Fitting a minibinder to a UbiD family decarboxylase

How does a small protein hold a surface that mixes oily side chains, charged groups and the exposed backbone of a strand? Covering the oily parts releases water favorably, but polar groups that lose their water need new partners. This is the problem posed by a site on a UbiD family decarboxylase from Marinilactibacillus. All structures and binding effects here are computed, not measured.

The target sequence is: MELQGFKDILDSLKNKSFREKQLRTAGVISEYVKQKHNIDLVVVGGLSVEIYTEGGYSTQDIDFVGVGHEKIMSALLDLGFKRLGKDSLHEELKVYVEVPGSILEDSDEKYINQIITDDQFRLNVIGIEDIIKDRIRAYLHFKEYNQRDWIYQLIKRHLKYLDISYIEKTLDVEEKAIFTDFLDLAKEVNSADD

The starting binder, 93 residues long, is: KYLQIVIVIRPNFDNVYIFIYLVRDENGRPAGLAYRVVVLTPEGELLVEFLEPAEVPDDLAPEDLENMTEEQAHEVARQALERLEEVEAELAQ

Structure prediction before any mutation:
């Protein structure tokens, strides 16, 4: 697809809901950056939580990890974003993009999930297992106690499909205790509803 | 692990999530596909959720189930959406 085709899709999003704008904008960015620079972007942070809680979580930013920060920023300029320091803003869409890192810290690419957007674009998202670990660390180490409900929702919604062994192996003792408490709670509630 | 996730945003802003995953037999070998469909309001309120076996696309051999193409994933997603329409129609009656 030519650059103007990507820009036309972005322009069509001006009157869409905030959630639709975020998701489809992320898909456009991911596809354009892949075609232009052969860089595989991965969604991390709050948008990944929003995706895995099926829209229950709300976020203001799109956070991408990818190798080649300046190429990624250049591609965002091509798409009509303005650079704001290390970040980018699309003024008309009111979509804010961050590229906080080049590689996924303490995560495994094997667990990355791909989603297909309404525009038929692929969007890579940090694995559910790894975002659960990230949220536990925010809760425990940064005292972000508002993350409690989101950790629980991530575990409950995906309980049947999580690689629990992987999560447990990659957490330290204190983090694992927290994970075990949430896991037990999720199992208890699911059984009680029957 | 899901094989593919398909997200459709309907005109009324409900979000439809279709999770496609591999069904394994008792020996752990690929045996089929299933889909989990979740429909949420824009506010995140659950409207519909169900899990059903999928009909495997005709051009997808059992040894290739884990490597289905985007087009094959969209075919499975179309099945899921048609089934959702049936489920929603039943609930409205």
């Amino acid at each position: 697809m030519e650059l103007q085709g990507f820009k036309d899709i972005l322009d069509s999003l001006k009157n869409k809901s905030f959630r639709e704008k975020q998701l489809r904008t992320a898909g456009v960015i991911s596809e354009y950056v892949k075609q232009k620079h052969n860089i595989d972007l991965v969604v991390v942070g709050g948008l990944s939580v929003e995706i895995y809680t099926e829209g229950g979580y709300s976020t203001q930013d799109i956070d991408f990890v990818g190798v080649g920060h300046e190429k990624i920023m250049s591609a965002l300029l091509d798409l009509g974003f303005k650079r704001l320091g290390k970040d980018s803003l699309h003024e008309e869409l009111k979509v804010y993009v961050e590229v906080p890192g080049s590689i996924l810290e303490d995560s495994d690419e094997k667990y990355i999930n791909q989603i297909i957007t309404d525009d038929q674009f692929r969007l890579n998202v940090i694995g559910i297992e790894d975002i659960i670990k990230d949220r536990i660390r925010a809760y425990l180490h940064f005292k972000e106690y508002n993350q409690r409900d989101w950790i629980y929702q991530l575990i409950k919604r995906h309980l049947k499909y999580l690689d629990i062994s992987y999560i447990e192996k990659t957490l330290d003792v204190e983090e694992k205790a927290i994970f075990t408490d949430f896991l037990d709670l999720a199992k208890e509630v699911n059984s009680a509803d029957d | 692990k899901y094989l593919q996730i398909v997200i459709v945003i309907r005109p009324n802003f409900d979000n439809v999530y279709i999770f496609i995953y591999l069904v394994r037999d008792e020996n752990g070998r690929p045996a089929g596909l299933a889909y989990r469909v979740v429909v949420l309001t824009p506010e995140g309120e659950l409207l519909v959720e169900f899990l059903e076996p999928a009909e495997v696309p005709d051009d997808l051999a059992p040894e290739d189930l884990e490597n289905m193409t985007e087009e094959q994933a969209h075919e499975v997603a179309r099945q899921a959406l048609e089934r959702l329409e049936e489920v929603e129609a039943e609930l409205a009656q």

The binder's first strand pairs with the target strand carrying Q114 and I116, while its second and third strands cover target E54. Each mutant is compared with the reference, the best design so far.

Does I7->P improve, impair or maintain binding? It is predicted to impair it. In the first strand, I7 touches target L23 and I115 and shares a backbone hydrogen bond with I116. Proline has no amide hydrogen and probably disrupts strand pairing, though the mutant cannot be placed reliably.

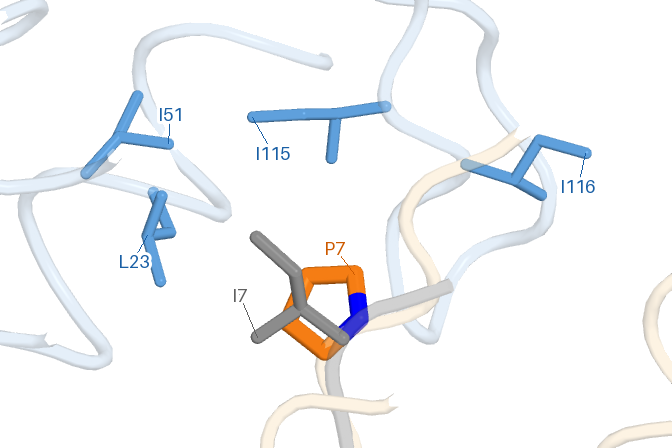
I7->P, with the old side chain gray, the new one orange, and target L23, I51, I115 and I116 blue. In every panel, a dashed line is a polar contact in that particular model; the text counts only contacts that most of the models share.

Would Y17->F tighten or loosen the grip on the target? Loosen it, by prediction. Y17, in the second strand, rests against target E54. Phenylalanine lacks only the hydroxyl, which may suit that polar neighborhood, but there is no dependable bound structure to confirm this.

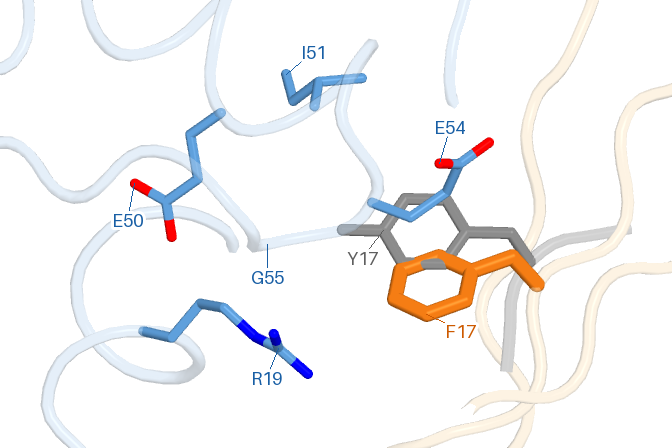
Y17->F near target R19, E54 and G55.

Is the effect of I7->V on affinity positive, negative or null? The computed effect is negative, and the mutant's placement is uncertain. Valine suits strands but is one carbon smaller, so reaching target L23 and I115 may matter alongside backbone pairing.

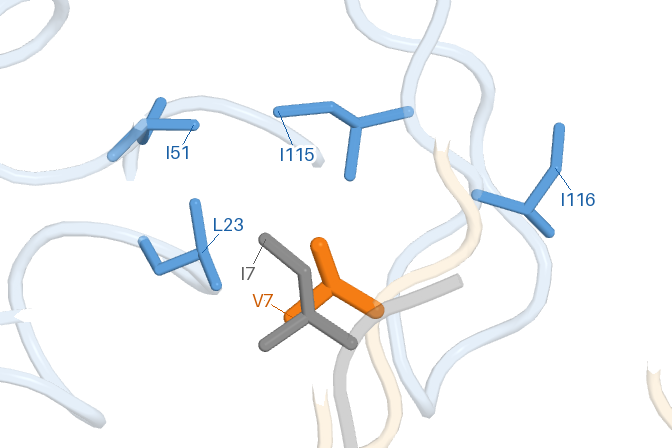
I7->V near target L23, I115 and I116.

Is binding improved, impaired or maintained by F19->R? It is expected to be impaired. F19, in the second strand, lies against target E54 and H158. Arginine could in principle pair with the glutamate, yet no convincing complex emerges, perhaps because the ring's packing is gone.

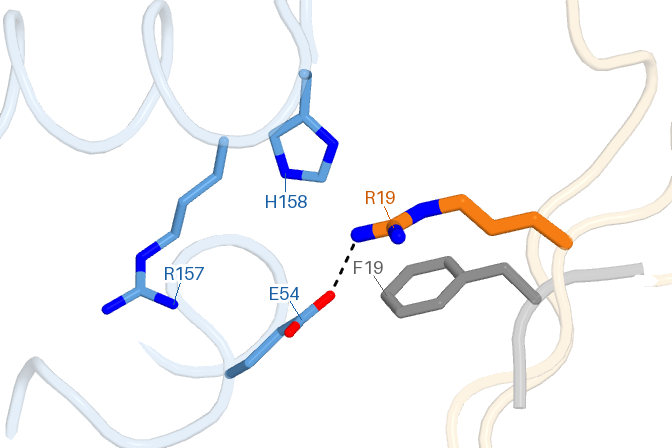
F19->R beside target E54, R157 and H158.

Would I5->E tighten or loosen the hold? The modelled hold loosens. In the first strand, I5 contacts target N113 and I115 and pairs its backbone with Q114 and I116. Burying a charge there is probably costly, although this mutant's position is unresolved.

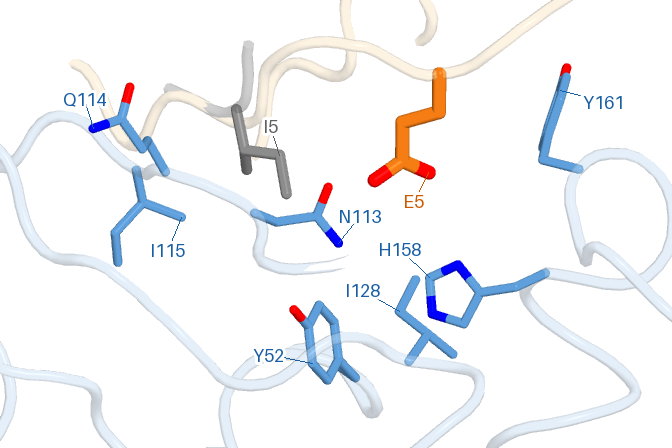
I5->E, laid onto the reference's pose, near target Y52, N113 and I115.

Is Y2->I positive, negative or null for affinity? Strongly positive, by prediction. In the binder's opening loop, Y2 touches target I128 and hydrogen-bonds to H158. Isoleucine gives up that bond but touches both residues, plus Y52 and N113. Binder I5 also reaches target Y52, and binder I7 gains a backbone bond to target D118, suggesting that the strand seats better. This mutant becomes the reference.

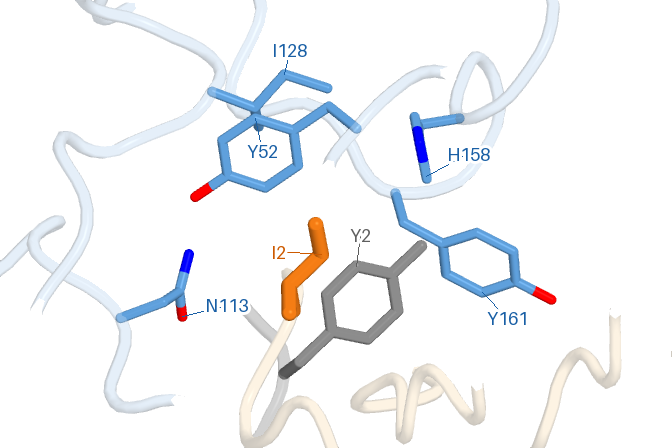
Y2->I among target Y52, N113, I128 and H158.

Does F19->I improve, impair or maintain binding? It greatly impairs predicted binding. F19 now spans target Y52, E54 and H158, whereas isoleucine reaches only E54. Being oily is apparently insufficient without the breadth of a ring.

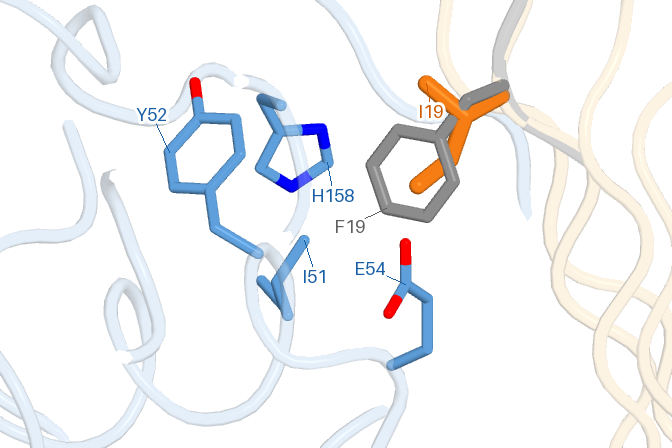
F19->I beside target Y52, E54 and H158.

Would L40->R tighten or loosen the grip? It is expected to tighten it. L40, in the third strand, leans on target E54 and G55. Arginine hydrogen-bonds to the backbone of target T53 and E54 and lies along G55 and G56. Those bonds plausibly outweigh the nearby like charge of target R157. The swap is kept.

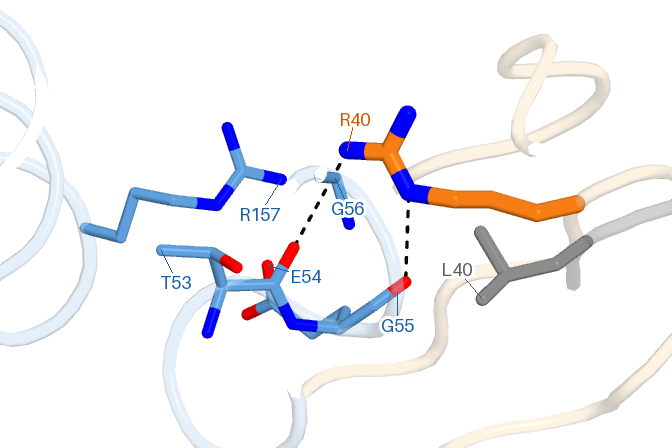
L40->R near target T53, E54, G55, G56 and R157.

Is the effect of Q4->Y positive, negative or null? Positive for computed affinity. In the first strand, Q4 touches target I116 and hydrogen-bonds to the backbone of Q114. Tyrosine instead lies against both, perhaps covering them better. Binder V6 also meets target I116, and binder R40 gains a salt bridge to target E54. The reference takes on this swap.

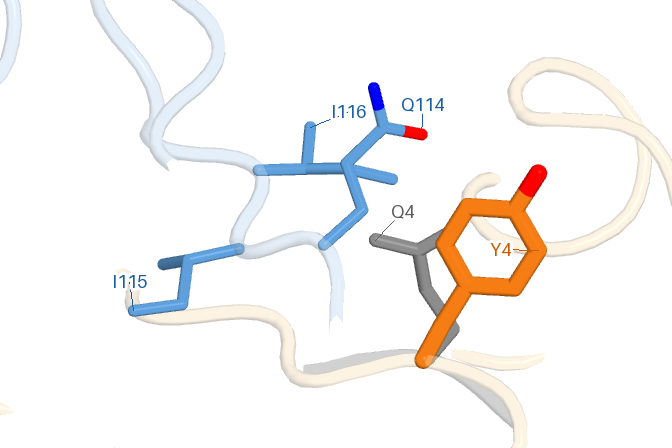
Q4->Y beside target Q114, I115 and I116.

Does H74->L improve, impair or maintain binding? It is predicted to maintain it. From the binder's first helix, either side chain touches target I116, so the reference stays unchanged.

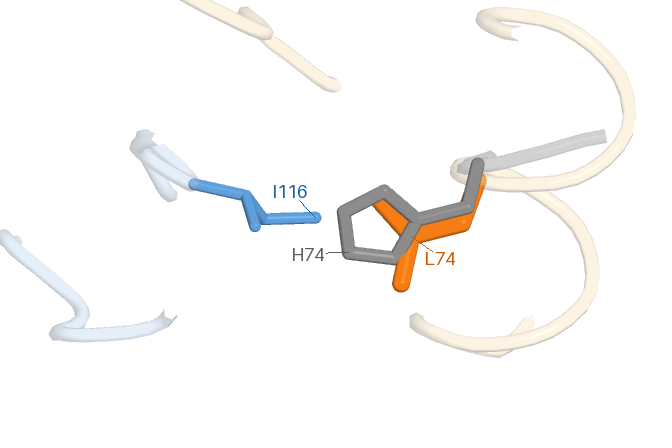
H74->L beside target I116.

Would A61->D tighten or loosen the hold? Neither, by prediction. This binder loop position makes no lasting target contact with either residue, and alanine stays.

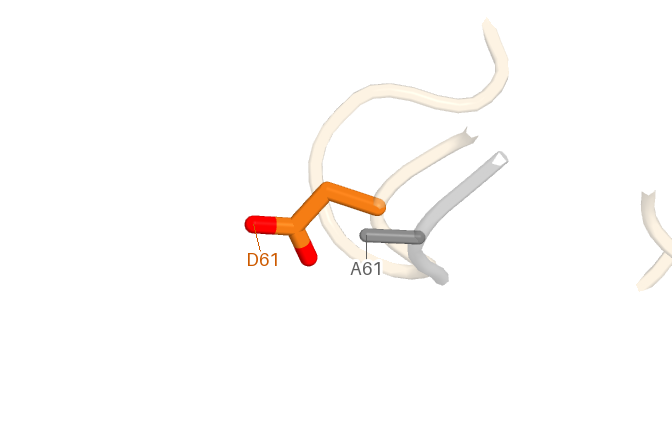
A61->D, with no target residue close enough to draw.

Is I5->Y positive, negative or null for affinity? The modelled effect is strongly negative. I5 now nestles against target I51, Y52 and I115. Tyrosine hydrogen-bonds to the backbone of I51, but binder positions 5 and 7 lose their strand pairing. The larger side chain seems to pry the strands apart.

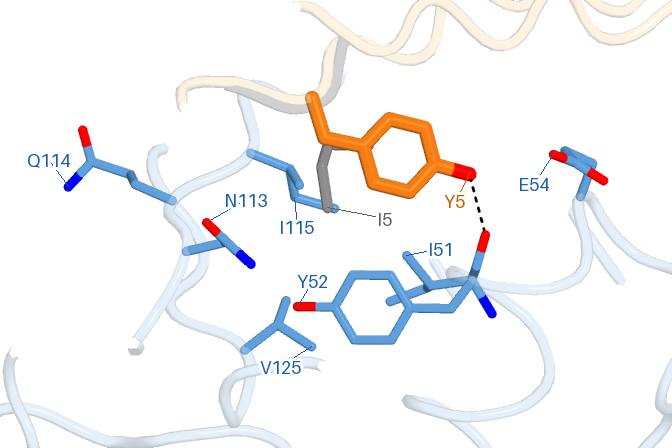
I5->Y among target I51, Y52, Q114 and I115.

Is binding improved, impaired or maintained by F19->Q? Impaired, the prediction says. Glutamine hydrogen-bonds to target E54 and the backbone of I51 but abandons Y52 and H158, and binder R40 loses its salt bridge. Polar bonds appear a poor trade for the ring.

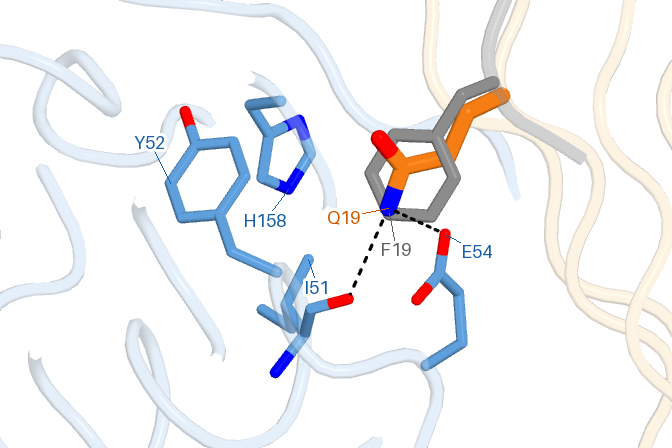
F19->Q near target I51, Y52, E54 and H158.

Would I5->W tighten or loosen the grip? It loosens the predicted grip sharply. Backbone pairing survives, but tryptophan keeps only target I51 as a packing partner, losing Y52 and I115. As with tyrosine, the space looks too small for a large ring.

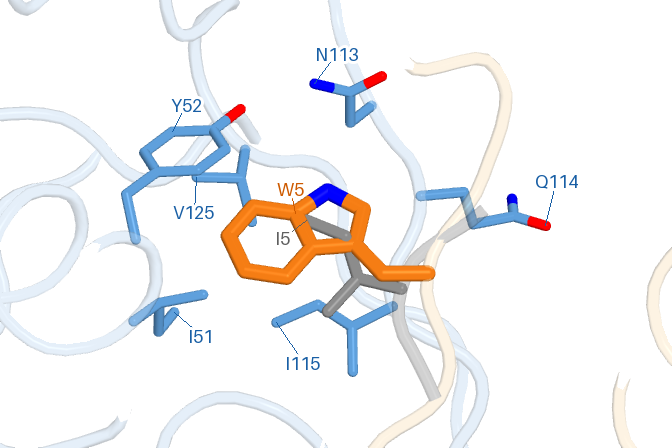
I5->W among target I51, Y52 and I115.

Is the effect of I9->N on affinity positive, negative or null? Null, as computed. In the first strand, I9 touches target E20, L23 and R24. Asparagine loses L23 but hydrogen-bonds to R24, keeping the E20 contact and a backbone bond to target D118. The trade seems even, and isoleucine stays.

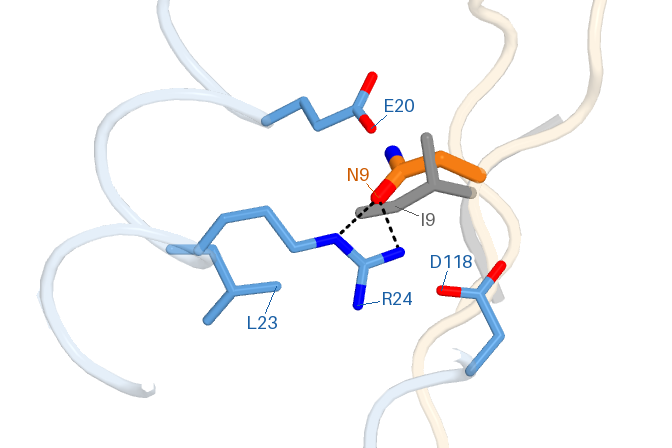
I9->N near target E20, L23, R24 and D118.

Does Y4->M improve, impair or maintain binding? It is expected to maintain it. Methionine covers target Q114 and I116 as tyrosine does, suggesting that nonpolar surface matters more here than aromaticity. The reference keeps tyrosine.

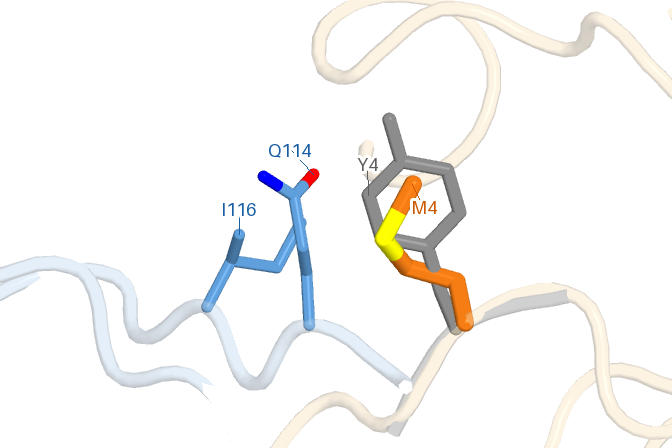
Y4->M beside target Q114 and I116.

Would N15->I tighten or loosen the hold? The modelled hold tightens. N15, in the second strand, only grazes target R19 and L23. Isoleucine settles against R19, probably using the arginine's hydrocarbon stem. Elsewhere, binder F19 gains target I51, while binder R40 loses its salt bridge. The swap is carried forward.

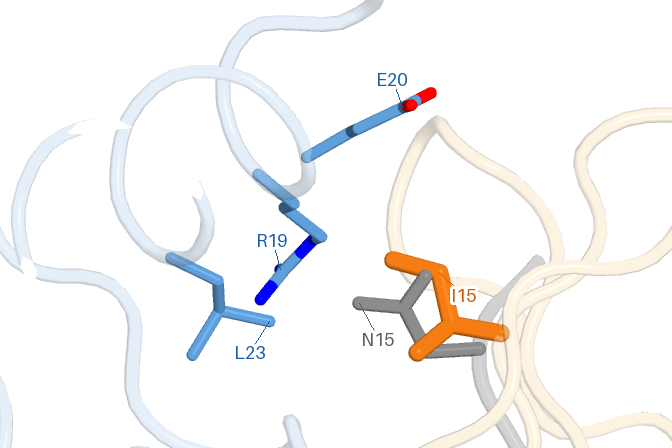
N15->I near target R19, E20 and L23.

Is Y21->F positive, negative or null for affinity? The predicted effect is null. Y21, in the second strand, touches target H158 and Y161 and hydrogen-bonds to the histidine. Phenylalanine retains only Y161, so that bond appears dispensable. The reference is unchanged.

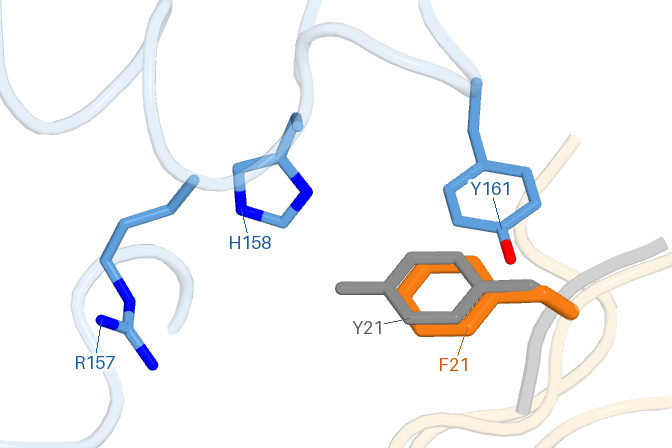
Y21->F near target R157, H158 and Y161.

The best design combines Y2->I, Q4->Y, N15->I and L40->R, and is predicted to bind far better than the start.

Its sequence is: KILYIVIVIRPNFDIVYIFIYLVRDENGRPAGLAYRVVVRTPEGELLVEFLEPAEVPDDLAPEDLENMTEEQAHEVARQALERLEEVEAELAQ

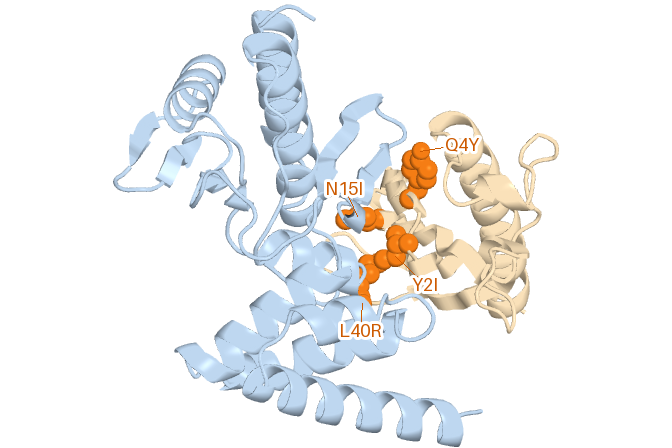
The final complex, with the target pale blue, the binder pale orange and the side chains that differ from the start as orange spheres.

The predictions favor a binder strand paired with target Q114 and I116, supported by closely fitting nonpolar side chains. On the binder, that means isoleucine at 2 against target Y52 and I128, at 5 against target I51, Y52 and I115, and at 7 against target L23 and I115. Around this core, they favor tyrosine or methionine at 4, isoleucine at 15, tyrosine at 17, phenylalanine at 19, and arginine at 40 reaching the target backbone near E54. Binder positions 9, 21, 61 and 74 tolerate the swaps tried.

The predictions disfavor a negative charge or a large ring at binder position 5, proline or the shorter valine at 7, removing the hydroxyl at 17, and giving up the ring at 19, even in exchange for new hydrogen bonds.